Biochemist: What are the two sequences?

The target, a bacterial antitoxin Xre/MbcA/ParS-like toxin-binding domain-containing protein: MALDHAAFAAFQSWEKVRAWLSEPNSQLDGACPEDATRSPAEFTKVMSILMSMRSHASTDFMSEIEV

The starting design, a 94-residue minibinder: SNYPKKGSEKWIKELIKFLMELEEEKLKDPNADEEIELGYELFGIVISYFLKDIKDKKLKKLLREVKKLMKEAVKNPKKRKELRKKLEEILALN

Here is the predicted structure of the unmutated complex.
């Protein structure tokens, strides 16, 4: 699955890949990434989320934000 | 978890449109290089998966060239121009 390998390039951990693919994501309106790849438009949205997670200065932003 | 194997050309064209829009947005952002680099890496992986199922020889050749150019275009503006031209060639296919 192309998304699995793309996510691994971003996270460098298969455990994080599996967790991310199966967790509801607020940027996907509560859909899981693995379910949000049924159309080209959904796939590009998921890809853009991966890109922002790695390129942002706070790469652990989702897991380390304490407010 | 399953990509549609049929319609890979439609998926490729939508991904290419997204990449071209990303490049245009990031030309105005001095912090864009890192995001572009990651985008090229991730899309290169995705293209390799779609190449396995593509039968059209012309499209397959263009996608191989795009994959190569993506790797080179990160820090070479001349290669980014070549990349955009190849992406436009793919979008023009019927």
């Amino acid at each position: 699955m192309a998304l699995d390998h793309a996510a691994f390039a971003a996270f460098q951990s298969w455990e994080k890949v599996r967790a991310w693919l199966s967790e509801p994501n607020s940027q996907l309106d509560g859909a899981c990434p693995e379910d949000a790849t049924r159309s080209p438009a959904e796939f590009t949205k998921v890809m853009s989320i991966l890109m922002s997670m790695r390129s942002h200065a706070s790469t652990d932003f989702m897991s380390e934000i304490e407010v | 978890s399953n990509y549609p194997k049929k319609g890979s050309e439609k998926w490729i064209k939508e991904l290419i449109k997204f990449l071209m829009e990303l490049e245009e947005e990031k030309l105005k952002d001095p912090n864009a290089d890192e995001e572009i680099e990651l985008g090229y890496e991730l899309f290169g992986i995705v293209i390799s998966y779609f190449l396995k199922d593509i039968k059209d020889k012309k499209l397959k050749k263009l996608l191989r060239e795009v994959k190569k150019l993506m790797k080179e275009a990160v820090k070479n503006p001349k290669k980014r121009k070549e990349l955009r031209k190849k992406l436009e060639e793919i979008l023009a296919l019927n």

And what is the site like?

Structural biologist: It is mostly helical. One target stretch includes A2, H5, A6 and A9, and another runs from P40 to T59, preceded by a loop carrying T37, R38 and S39. All structures and outcomes here are computed predictions, and real binding may differ.

Biochemist: What does F18N do, in the binder's first helix?

Structural biologist: It brings a large predicted gain. The starting design has no reliable placement, whereas this variant docks with N18 against target A41 and T44. A small polar amide may suit that spot better than a bulky ring. This becomes the current lead.

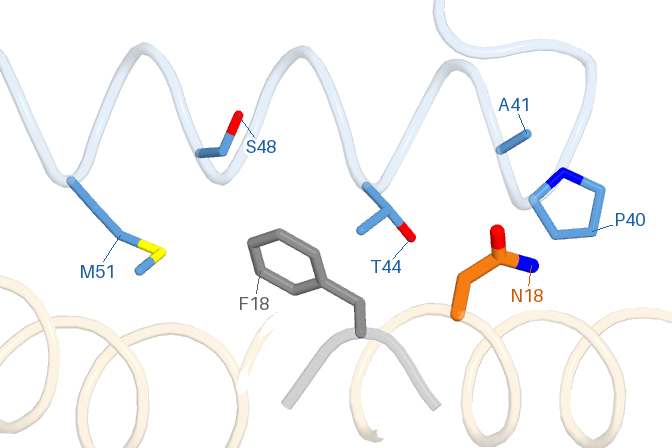
F18N near target P40, A41 and T44, with the old side chain gray, the new one orange and target residues blue. Only one of the repeated predictions is pictured each time, with dashes for its possible hydrogen bonds; the discussion ignores those that don't recur across predictions.

Biochemist: What about Y3N, W11L and E14W together?

Structural biologist: A large predicted loss, and the docking becomes uncertain. In the lead, Y3, in a loop, rests on target S39, and E14 on target P40. W11 covers target S39, P40 and F43 and hydrogen-bonds to the R38 backbone. Leucine has neither its broad ring nor its donor, a plausible cause, though the substitutions aren't separated.

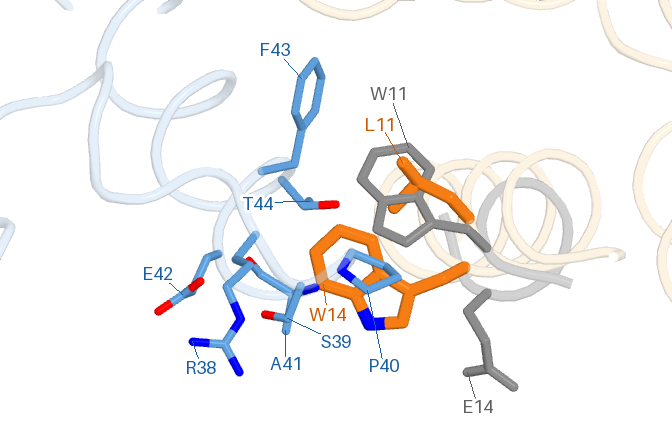
W11L and E14W laid onto the earlier pose, near target R38, S39, P40 and F43.

Biochemist: And K26L, L38F and K67I?

Structural biologist: This variant gives a predicted gain and takes over as the current lead. F38, in the second helix, keeps the leucine's contacts with target M51 and R54 and adds A10. Binder L42 now meets M51, which L26 just grazes. Position 67, in the third helix, stays off the target. More nonpolar surface around M51 may help, but no substitution can claim sole credit.

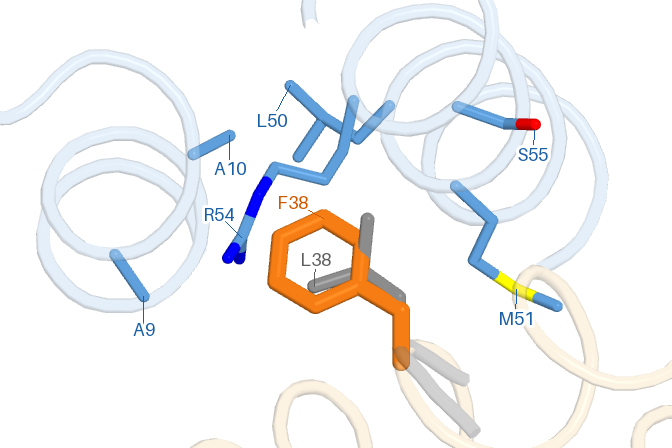
L38F beside target A10, M51 and R54.

Biochemist: How does L19I fare, in the first helix?

Structural biologist: The prediction is essentially unchanged, so L19 stays. Its faint contact with target T44 disappears, while binder F43 picks up that threonine. Position 19 seems peripheral enough to accept either shape.

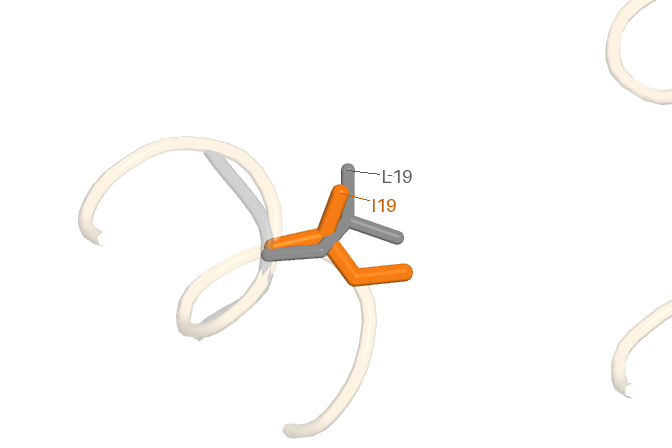
L19I, with no target residue close enough to be drawn.

Biochemist: What happens with M20I, F38A and F50Y?

Structural biologist: They yield a predicted gain, making this the current lead. A38 gives up target A10 but retains M51 and R54, so a ring seems unnecessary there. Y50 sits on target A2 as the phenylalanine did, and position 20 remains outside the interface.

Elsewhere, binder K6 and N18 gain hydrogen bonds to the backbone of target T37 and P40 respectively, and binder P4 meets P40. K6 leaves target F43, and W11 lets go of target R38 and S39. That trade might help, but the individual contributions are unclear.

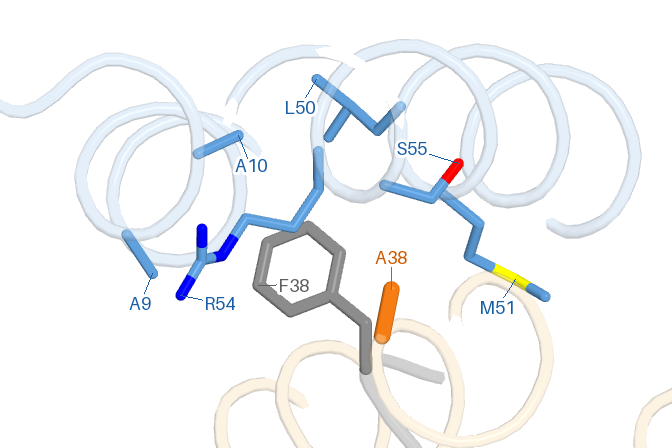
F38A near target A10, M51 and R54.

Biochemist: What of L22R, E41H and L42I?

Structural biologist: The predicted loss is large. Binder L22 nestles against target S48 and M51, which arginine only skims. Histidine gives up binder E41's salt bridge to target R54, and N18 loses its bond to the target backbone. I42 keeps the leucine's partners and adds target M47, so I suspect the other substitutions more.

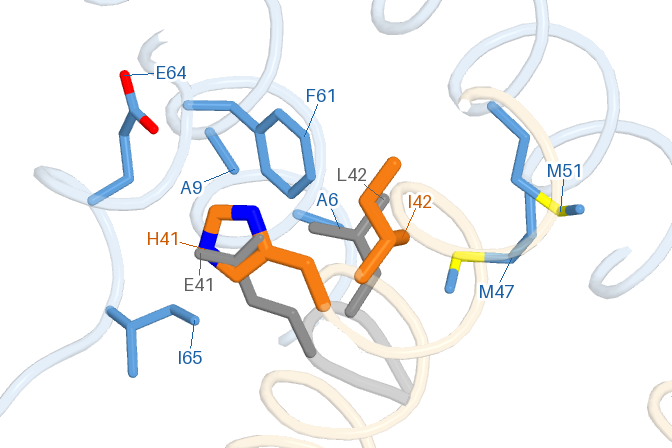
L42I and E41H near target A6, A9, M47 and M51.

Biochemist: Suppose we take E14D, Y49F and Y50F.

Structural biologist: That comes out about level, and the lead stands. D14 still touches target P40. F49 holds target A2 and H5 but loses M1, while F50 keeps A2 and adds target F43. The K6 and N18 backbone bonds and the P4 contact go, as W11 regains target R38 and S39. The tyrosine hydroxyls look dispensable, and the two arrangements near the target loop seem comparable.

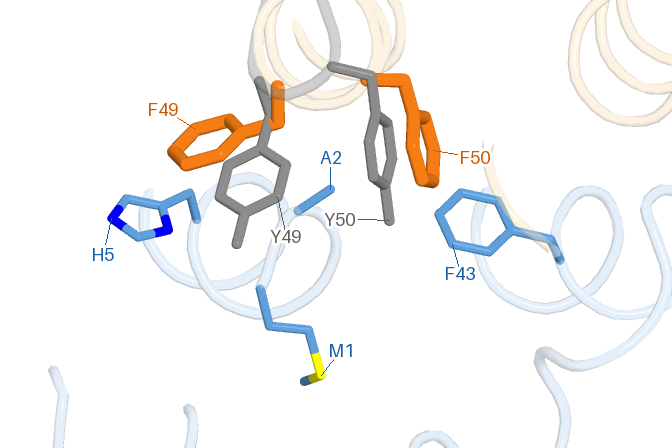
Y49F and Y50F beside target M1, A2, H5 and F43.

Biochemist: How about E35Q, A38L and F43A, all in the second helix?

Structural biologist: They produce a large predicted loss. Q35 and L38 keep their predecessors' partners. But binder F43 lies against target M47 and M51, and alanine hardly reaches M47. N18 also loses its hydrogen bonds to target P40 and T44. Removing a ring from between flexible, nonpolar methionines is the likeliest cause, though it isn't isolated.

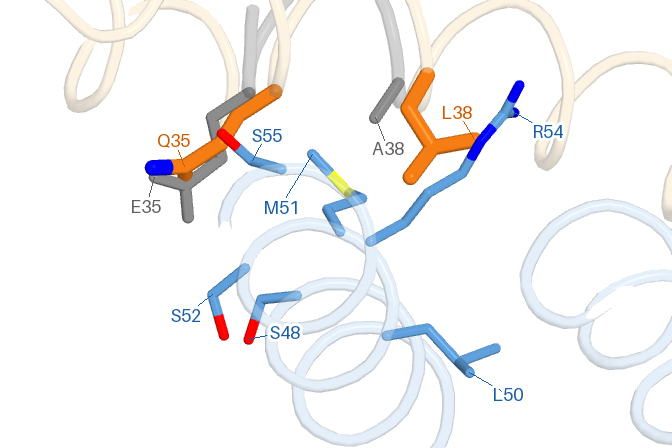
E35Q and A38L near target M51, S52 and R54.

Biochemist: And K6R, L42F and F43L?

Structural biologist: Here the prediction shows a large loss. Arginine drops binder K6's hydrogen bonds to target T37. F42 extends to target A10 and R54, but L43 merely brushes target M47, and binder V46 loses that methionine. N18's backbone bond goes too. Moving the ring along by one position may spoil the fit, even as binder L15 and L19 reach M47.

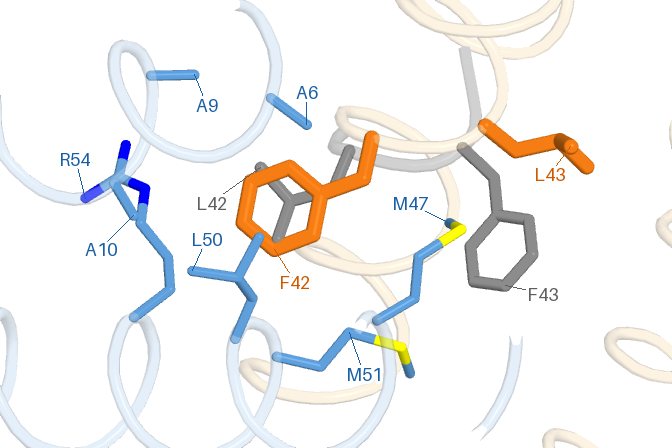
L42F and F43L near target A6, M47, L50 and M51.

Biochemist: What comes of E34D, A38G and Y49W?

Structural biologist: Neither a predicted gain nor a loss, so none is kept. D34 stays on the fringe near target S55 and T59, G38 has only light contact with target M51 and R54, and W49 covers target M1, A2 and H5 just as tyrosine does. Position 49 appears to accept different aromatic rings.

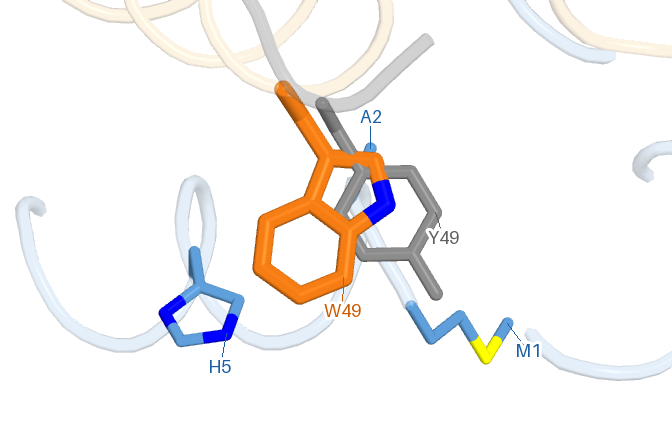
Y49W beside target M1, A2 and H5.

Biochemist: What about K6Y, E35N and V46L?

Structural biologist: The variant suffers a large predicted loss. Y6 leans on target T37 and F43 without the lysine's hydrogen bonds. The shorter N35 loosens E35's contact with target M51 and S52. L46 retains target A2, F43 and M47, although binder Y49 loses M1. Lost bonding, lost reach or crowding could each contribute.

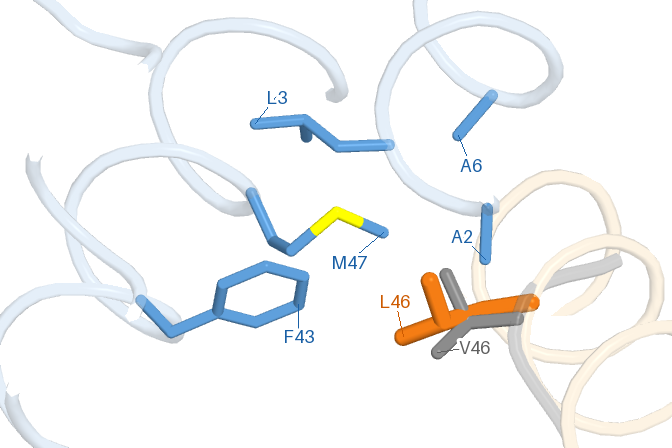
V46L among target A2, F43 and M47.

Biochemist: And E41Q, L42F and I45F?

Structural biologist: A large loss is predicted. Neutral Q41 has no salt bridge to target R54. F42 trades target A6 for M47 and R54, and F45 reaches beyond target H5 to A2, F61 and I65, while binder Y49 loses H5. The added aromatic surface apparently doesn't compensate, and may itself fit poorly.

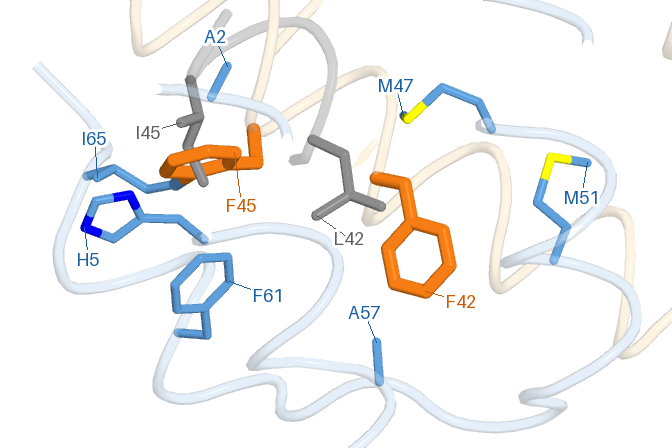
L42F and I45F near target H5, M47, M51 and F61.

Biochemist: How do E34D, E41N and L42K turn out?

Structural biologist: They lead to a large predicted loss. D34 leaves the target, N41 forfeits the bridge to target R54, and binder A38 loses R54 as well. K42 keeps target A6 and L50 but not M51. Putting a charge into that nonpolar patch is probably costly, as is removing the acid.

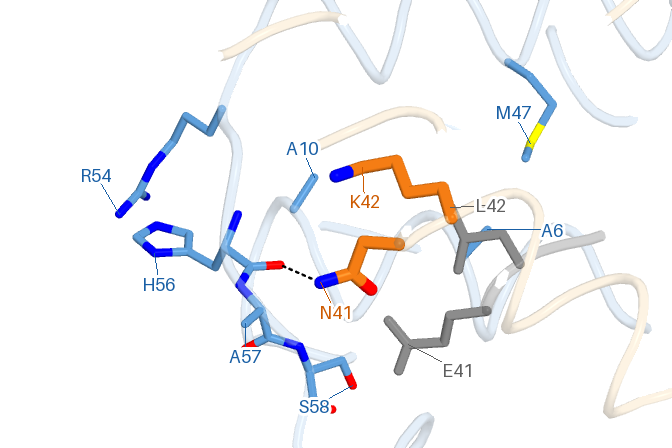
L42K and E41N near target A6, A10 and R54.

Biochemist: What does E34A do alone?

Structural biologist: It makes no appreciable difference to the prediction, and E34 stays. The glutamate only grazes target S55 and T59, and alanine still grazes S55, so this acid probably contributes little.

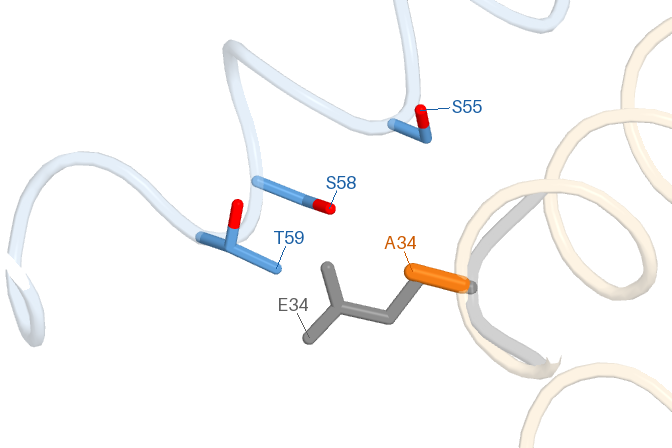
E34A near target S55, S58 and T59.

Biochemist: And E35Y, G39D and Y50F?

Structural biologist: Together they cause a large predicted loss. Y35 sits more loosely on target M51 and S52 than glutamate does. D39 presses a carboxylate against M51, where glycine leaves room. F50 and the shifts near the target loop match the earlier, level variant containing Y50F, which points toward positions 35 and 39.

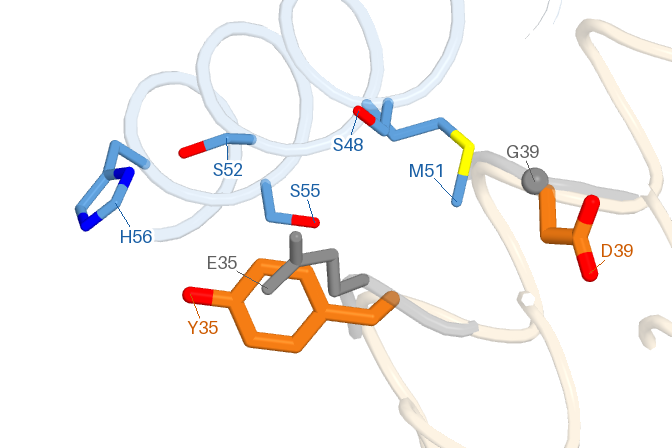
E35Y and G39D near target S48, M51 and S52.

Biochemist: What about E34D by itself?

Structural biologist: The prediction holds steady, and so does the lead. Aspartate keeps a slight touch on target S55 and loses T59, while binder K6 picks up target F43. This suggests that E41N and L42K account for the loss in the variant they share with E34D.

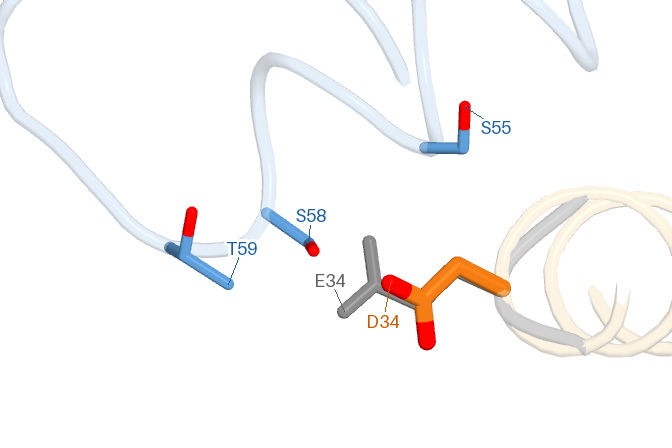
E34D near target S55, S58 and T59.

Biochemist: And W11I, L22S and E34L?

Structural biologist: The result is a large predicted loss, with a shifted pose. I11 keeps target P40 and F43 and adds T44. S22 hydrogen-bonds to target R54 instead of covering S48 and M51, and L34 meets target H56. Binder Y3 leaves target R38 and S39, and K6 loses its backbone bond to T37. Shrinking W11 and L22 may remove supports for the original orientation.

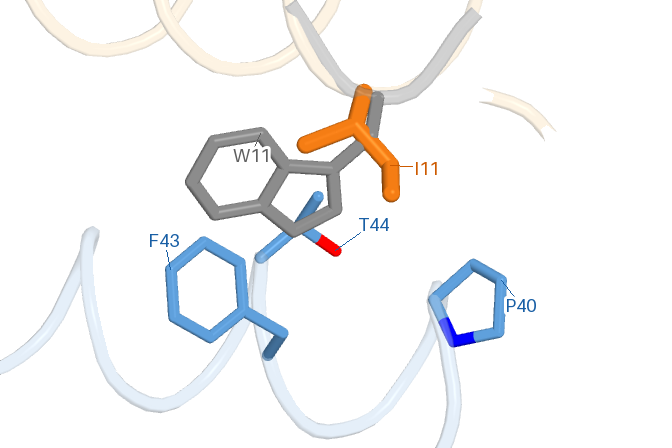
W11I near target P40, F43 and T44, with the old binder laid onto the new pose.

Biochemist: Which design is best overall?

Structural biologist: The one carrying F18N, M20I, K26L, L38A, F50Y and K67I. It shows a large predicted gain over the start and a confidently modelled interface.

Its sequence is: SNYPKKGSEKWIKELIKNLIELEEELLKDPNADEEIEAGYELFGIVISYYLKDIKDKKLKKLLREVIKLMKEAVKNPKKRKELRKKLEEILALN

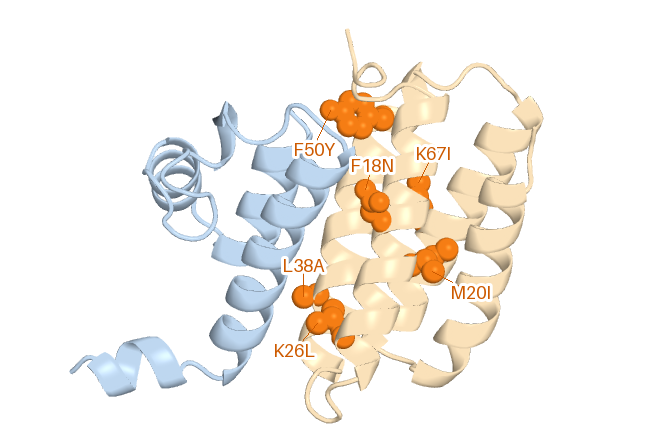
The final complex, with the target pale blue, the binder pale orange and side chains that differ from the start as orange spheres.

Biochemist: So what does this target want from a binder?

Structural biologist: The predictions favor a nonpolar center: binder L22, L42, F43 and V46 around target M47 and M51, with I45 and aromatic rings at 49 and 50 covering the target's N-terminal stretch. Around that, they favor an acid at binder 41 for target R54, glutamate at 35 against target M51 and S52, K6 bonding to target T37, and W11 over target P40 and F43. The clearest single lesson is asparagine rather than phenylalanine at 18, beside target T44. Position 38 can be small, and 34 tolerates a shorter acid or alanine.

They argue against shrinking binder W11, L22 or F43, removing the charge at 41, changing L42, or placing new charges against target M51. Those warnings come from combined substitutions, so each is an inference about predicted binding.